# Reshaping a nanobody against a FabA/FabZ dehydratase

A leucine in a loop of the target lies at the centre of this site, with side chains from all three of the nanobody's binding loops (CDRs) gathered around it. The target is a bacterial beta-hydroxyacyl-(acyl-carrier-protein) dehydratase of the FabA/FabZ family.

Target sequence: MDPLKQALELLPHGPEFRFLDRLVSLEPGQRGSGEYTVRGDESFLHGHFPGRPLFPGVLLVEAAAQLAGTVAQSDPLLMPLPGLKLTALRSVKILGTARPGEVIHLEARITGRMGNLVQAEGTARVNGEPRSSRGNGSCERKGGDARRVDAQRRSSGDSGGVRV

Starting nanobody: QVQLVESGGGLVQPGGSLRLSCAASGFTFSSYIMGWFRQDPGKEREFVAALSPDGDRAAYADSVKGRFTISRDNAKNTLYLQMNNPKPEDTAVYYCARLRPGGNYRDSDFYDYWGQGTQVTVSS

A model of the two together, with the target as the first chain:
Amino acid sequence: MDPLKQALELLPHGPEFRFLDRLVSLEPGQRGSGEYTVRGDESFLHGHFPGRPLFPGVLLVEAAAQLAGTVAQSDPLLMPLPGLKLTALRSVKILGTARPGEVIHLEARITGRMGNLVQAEGTARVNGEPRSSRGNGSCERKGGDARRVDAQRRSSGDSGGVRV
Amino acid sequence: QVQLVESGGGLVQPGGSLRLSCAASGFTFSSYIMGWFRQDPGKEREFVAALSPDGDRAAYADSVKGRFTISRDNAKNTLYLQMNNPKPEDTAVYYCARLRPGGNYRDSDFYDYWGQGTQVTVSS
């Protein structure tokens, strides 16, 4: 069994809200990288924007958070936290867009764990083809130009949740 | 009071083996994640391995994976590090440590109690 495919199975999201197609690298519990290809048929692209589909910037944040969660849940020593939810975002910058056919390259690193709280940093980069109507639609990581997400995930307590 | 006492260090030839022990007292040993770190003089402590409270799940530094095995005997309050096929680069003082609950087990800053260390020297 491919360890990267095995770890990807830890992602709890269904296909319409999954923004991580594959893992490229994984240091379990510490860091990882992955990719999502914008297909163009995603339902939310019909409204964002009519006639000019652009992957929503907030979903770049979600994609990075999904990778961070997968990295955290793959830890070889710690048990996966049930019901892990994104609870806070800090220092978010959205510096570009993604269009159909472009690949979103994701990176995430776990920066802290405190009880049922997981903290991570993440980036999403978009390398794209030039577009005639808008000039380049690429976004690349450079010093302060990368999309950056400081995310906290917490196993929240509904009555069936894990109490850590 | 919490005490951690390492033993079993010494001189070992490359390709040999050595087992380190850490005797724990003053706390409920079976409730804690425990770790091994190592340190050369003048350098920061380096993560080697950590082990879950029940002994069933372990994490290792890449440099020792496949060669070292962490284990514990909760009835004897003792943590072990089996060092197989040691290399000259494994020469260091080895420390046993107790993780604060919920801390990052790879980060020495999250360990609240440490042993005095035991020297391991792998001959060149």

All structures and outcomes here are computed, and none is confirmed by experiment. Numbering runs sequentially along each chain rather than by an antibody scheme, and every substitution is in the binder.

At the start, binder residues I33, R57, A59 and Y105 surround that leucine, target L77. Binder R106 hydrogen-bonds to target Q30, and binder F110 rests on target M114. This design is the first running best.

## 1. R57S and Y105E

Predicted binding, given R57S and Y105E, drops sharply. In CDR2, R57 hydrogen-bonds to the backbone of target D75, L77 and L78. In CDR3, Y105 hydrogen-bonds to target D75 and covers both leucines. The variant has no reliable placement on the target. Serine is probably too short, and glutamate may repel D75, but their effects cannot be separated.

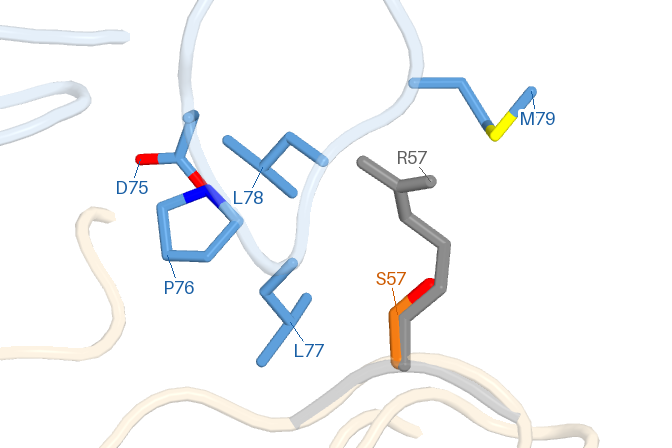
R57S overlaid on the earlier pose beside target residues D75 to M79, with the old side chain gray, the new one orange and the target blue. The close-ups each come from a single predicted structure, whose polar contacts are dashed; some don't hold up in repeat predictions, and the text doesn't count them.

## 2. G102K and N104D

The computed outcome for G102K and N104D, compared with the running best, is a gain. Both CDR3 positions start out only grazing the target. Now K102 lies against target G115 with a backbone-to-backbone hydrogen bond, and D104 rests on target R113, whose positive charge plausibly suits it. Binder R106 also trades its hydrogen bond to target Q30 for a salt bridge with target D75. Both substitutions are carried forward, with the credit undivided.

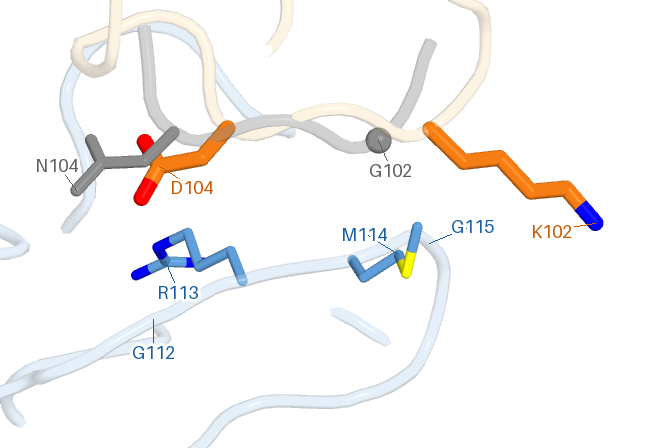
G102K and N104D beside target G112, R113, M114 and G115.

## 3. K102D

Per the model, K102D probably lowers affinity a great deal. The lysine's contact with target G115 gives way to an uncertain docking. Aspartate could make the same backbone hydrogen bond, so the contacts do not explain the loss.

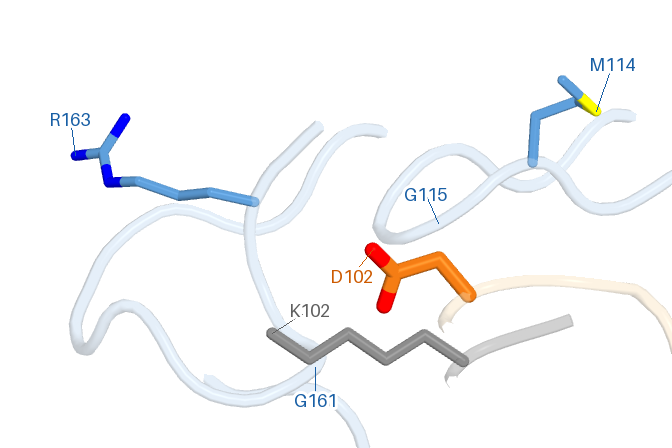
K102D with target M114, G115, G161 and R163.

## 4. R106K

The binder bearing R106K is predicted to engage the target far less tightly than the running best does. In CDR3, R106 lies against target Q30 and pairs with target D75, whereas the lysine variant finds no dependable fit. Charge alone seems insufficient, and arginine's reach or flat guanidinium group may matter.

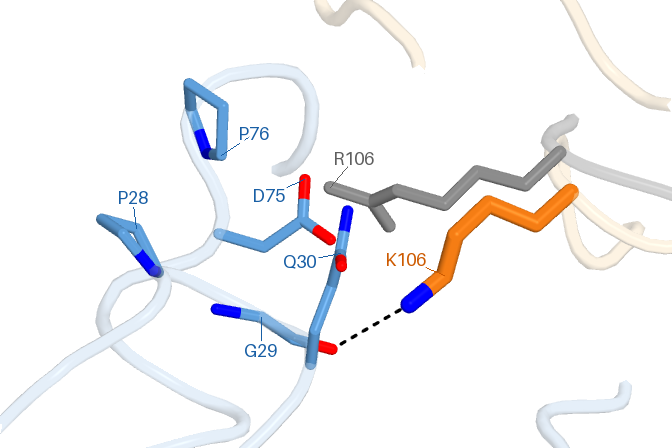
R106K near target Q30, D75 and P76.

## 5. A58L and R106L

With A58L and R106L, the modelled association seems to deteriorate badly. A58 in CDR2 only brushes target P76 and L77, while leucine at 106 cannot reproduce arginine's polar contact. The complex is no longer well defined. Losing the arginine is a likely cause, though added bulk at 58 may contribute.

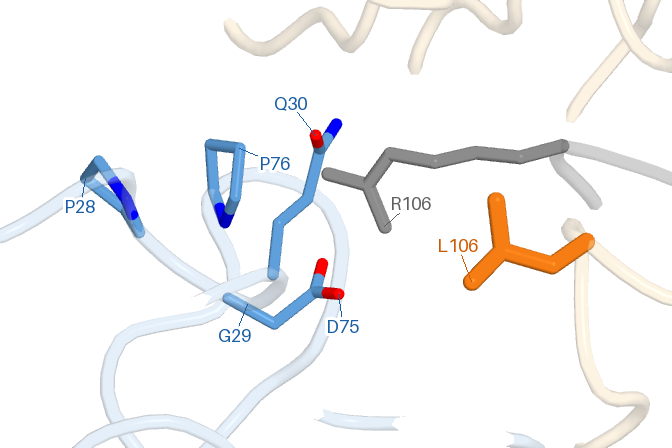
R106L near target Q30, D75 and P76.

## 6. D104Q

Where D104Q is made, predicted affinity slips. Glutamine still rests on target R113, but offers it no negative charge. Binder R106 also reverts from its salt bridge with target D75 to a hydrogen bond with target Q30. Aspartate may therefore help both through charge and through how the loop sits, and it stays.

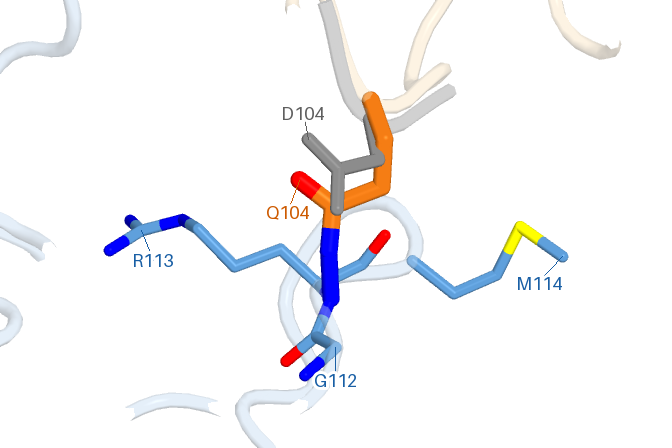
D104Q against target G112, R113 and M114.

## 7. K102D and D107K

Predicted binding, given K102D and D107K, rises. D102 keeps the backbone bond to target G115. CDR3 position 107, previously without a lasting contact, now hydrogen-bonds to the backbone of target T111, and binder D104 gains a bond to the backbone of target R113.

This variant differs from variant 3 only by D107K, so that substitution accounts for the rescue. Besides adding a bond, it may relieve crowding of negative charge in the loop. Both substitutions join the running best.

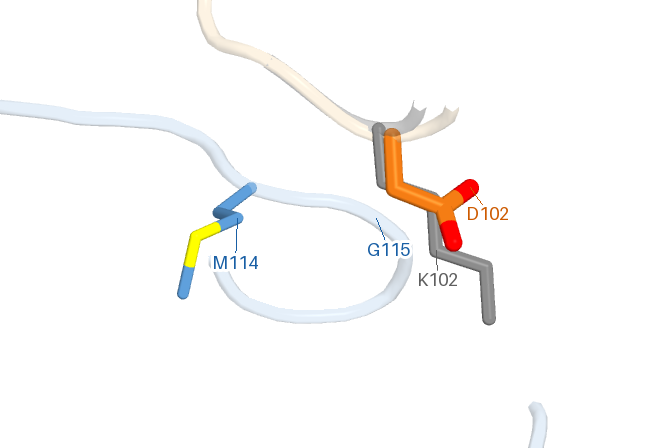
K102D beside target M114 and G115.

## 8. R57D

For R57D, the computed outcome against the running best is a heavy loss. Arginine bonds to the target loop's backbone and lies along its P76, L77 and M79, while the aspartate variant cannot be placed with confidence. Backbone carbonyls need hydrogen-bond donors, which probably explains why a short acid serves so poorly.

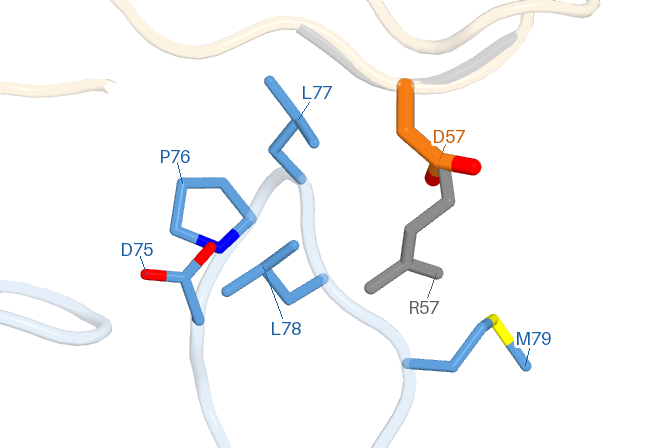
R57D overlaid on the earlier pose, with target residues D75 to M79.

## 9. R106T

According to the model, R106T probably cuts affinity steeply. The contacts with target Q30 and D75 give way to an unsettled complex. Threonine is short, branched and neutral, and presumably cannot span the same gap.

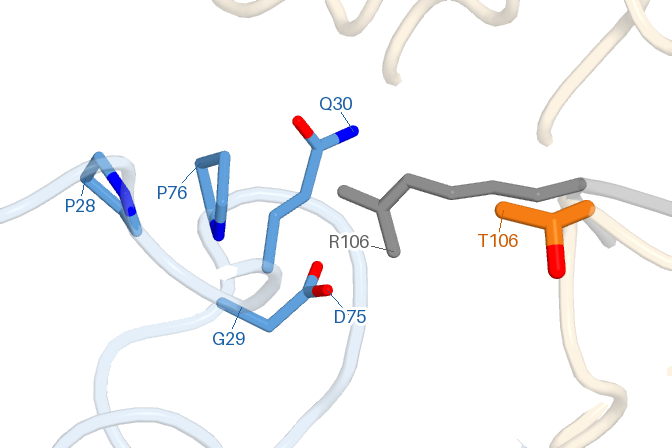
R106T near target Q30, D75 and P76.

## 10. D104E and Y105R

The binder bearing D104E and Y105R is expected to hold the target much less tightly than the running best does. No clear binding mode remains. The longer glutamate may disturb the bonds to the backbone of target R113, and arginine lacks the aromatic ring that covers target L77 and L78. Either could be responsible.

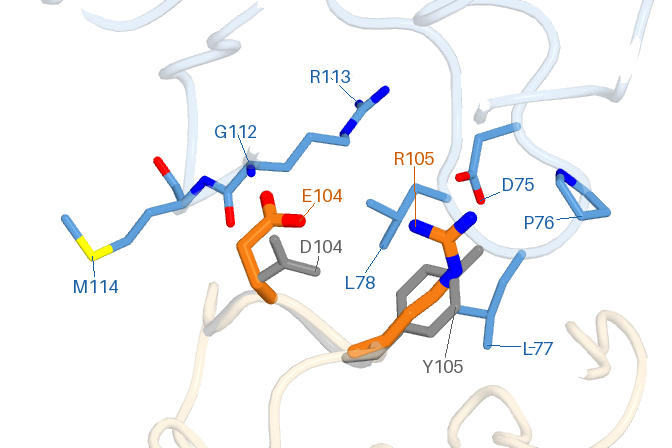
Y105R and D104E overlaid on the earlier pose, with target D75 to L78 and G112 to M114.

## 11. A50D and R106Q

With A50D and R106Q, the computed association seems to weaken severely, leaving no trustworthy arrangement. A50 in CDR2 sits at the edge of target L77, where a charge would probably be unwelcome. Glutamine at 106 cannot form the salt bridge with target D75. This pair alone does not show which matters more.

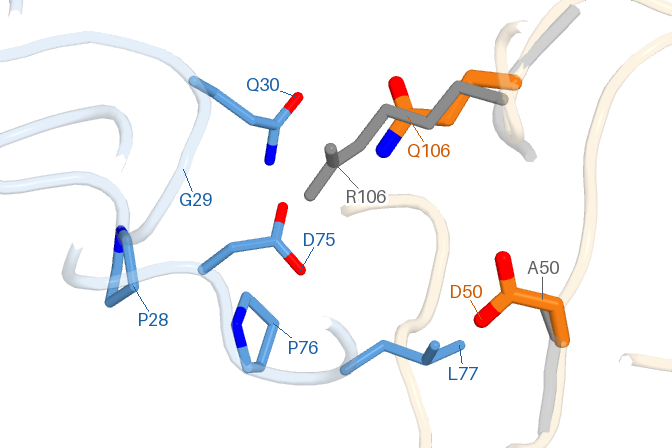
R106Q and A50D overlaid on the earlier pose, near target Q30, D75 and L77.

## 12. L51F and D102G

Where L51F and D102G are made, modelled affinity slips. CDR2 position 51 only skims target L77 with either side chain. G102 keeps the backbone bond to target G115 but no longer nestles against it, and binder D104 loses its backbone-to-backbone bond with target R113. Glycine may loosen CDR3, although the phenylalanine could also carry a cost.

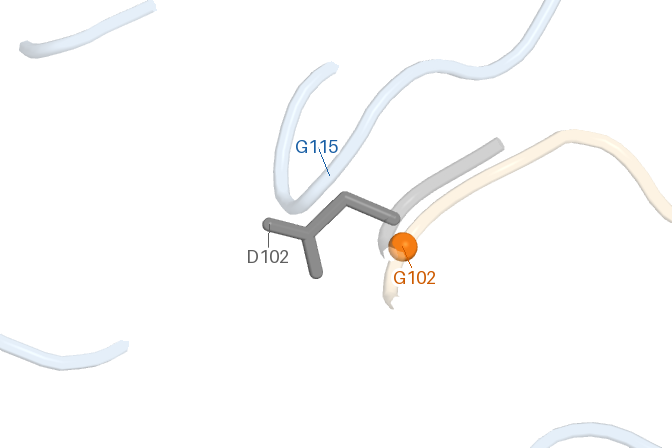
D102G beside target G115.

## 13. S31D and F110G

Predicted binding, given S31D and F110G, drops. CDR1 position 31 has no persistent target contact before or after. In CDR3, glycine removes the ring resting on target M114, and binder D104 again loses its backbone pairing with target R113. The missing hydrophobic contact is the likelier cause, though it is not tested alone.

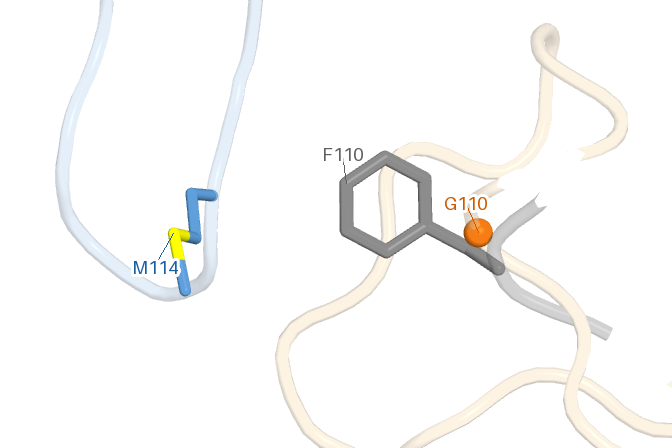
F110G beside target M114.

## 14. A58R and R106Y

The computed outcome for A58R and R106Y, relative to the running best, is a loss. Position 58 stays at the margin of target P76 and L77. Y106 still lies against target Q30, but the salt bridge goes, as does binder D104's backbone pairing with target R113. The loss is milder than with the earlier replacements at 106, perhaps because a large, flat ring partly mimics arginine.

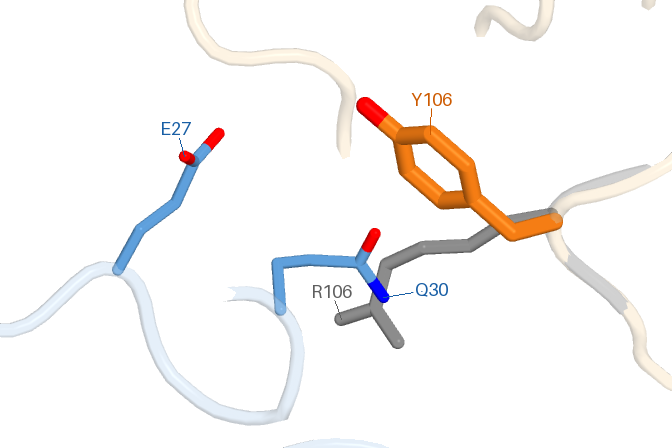
R106Y with target E27 and Q30, the old binder overlaid on the new pose.

## 15. R106Q

Per the model, R106Q probably lowers affinity greatly. Without arginine's contacts to target Q30 and D75, the binder has no convincing position. This substitution is thus enough for a loss like that of variant 11, and the effect of A50D remains unknown.

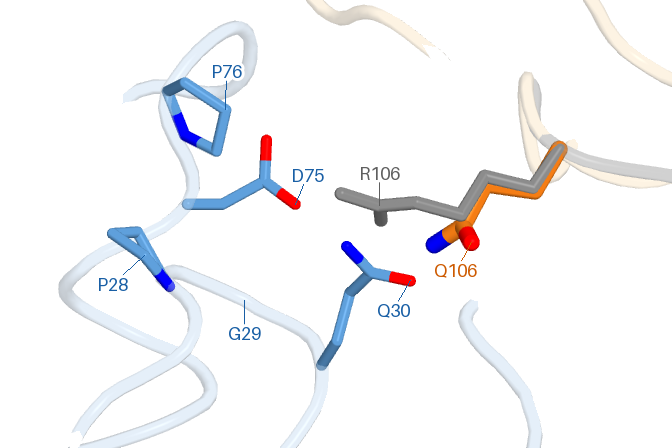
R106Q overlaid on the earlier pose, near target Q30, D75 and P76.

## 16. D102N and R106G

The binder bearing D102N and R106G is predicted to engage far less tightly than the running best does, and its docking is uncertain. Asparagine could in principle keep the backbone bond to target G115, whereas glycine leaves no side chain for target Q30 or D75. Earlier variants point toward position 106, without clearing D102N.

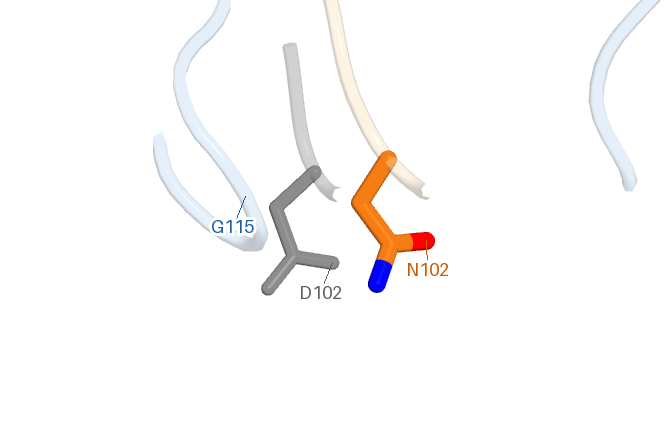
D102N beside target G115.

## 17. D56G

With D56G, the modelled association seems to improve. This CDR2 position makes no sustained target contact in either form. Binder D104 even loses its backbone pairing with target R113, and binder R106 its salt bridge with target D75, so the contacts do not explain the gain. Glycine might let neighbouring R57 settle more comfortably. The substitution is kept.

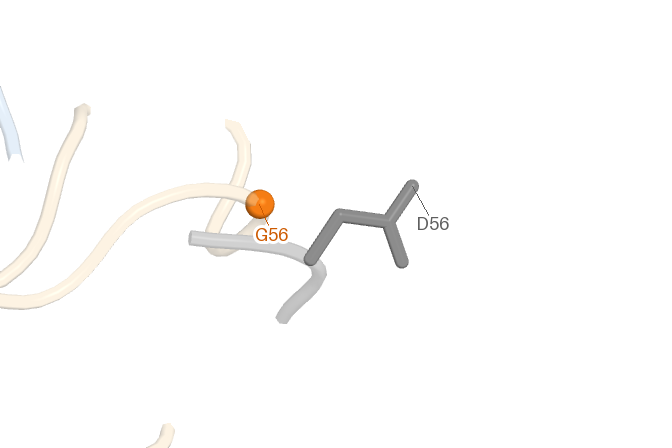
D56G, with no target residue near enough to be drawn.

## The resulting design and what the target favors

Variant 17 is the overall best. It carries D56G, G102D, N104D and D107K, has a confidently modelled interface, and is predicted to bind far better than the starting nanobody.

Final sequence: QVQLVESGGGLVQPGGSLRLSCAASGFTFSSYIMGWFRQDPGKEREFVAALSPDGGRAAYADSVKGRFTISRDNAKNTLYLQMNNPKPEDTAVYYCARLRPDGDYRKSDFYDYWGQGTQVTVSS

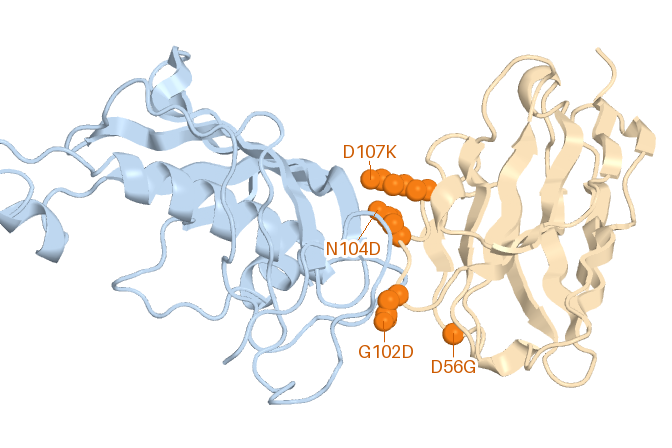
The final complex, with the target pale blue, the binder pale orange and side chains that differ from the start as orange spheres.

The predictions favor a binder that grips two patches. At the target's D75 to M79 loop, they favor arginine at binder position 57 to donate hydrogen bonds to the backbone, with I33, A59 and aromatic Y105 enclosing target L77. Glycine is preferred to aspartate at 56. Arginine is the best residue tried at 106, against target Q30, although its salt bridge is absent from the final design.

Along target T111 to G115, they favor a backbone bond from binder position 102, aspartate at 104 beside target R113, lysine at 107 reaching target T111, and probably a hydrophobic ring at 110 over target M114. They argue against replacing binder R57 or R106, against glutamine at 104, and against aspartate at 102 while 107 is still acidic.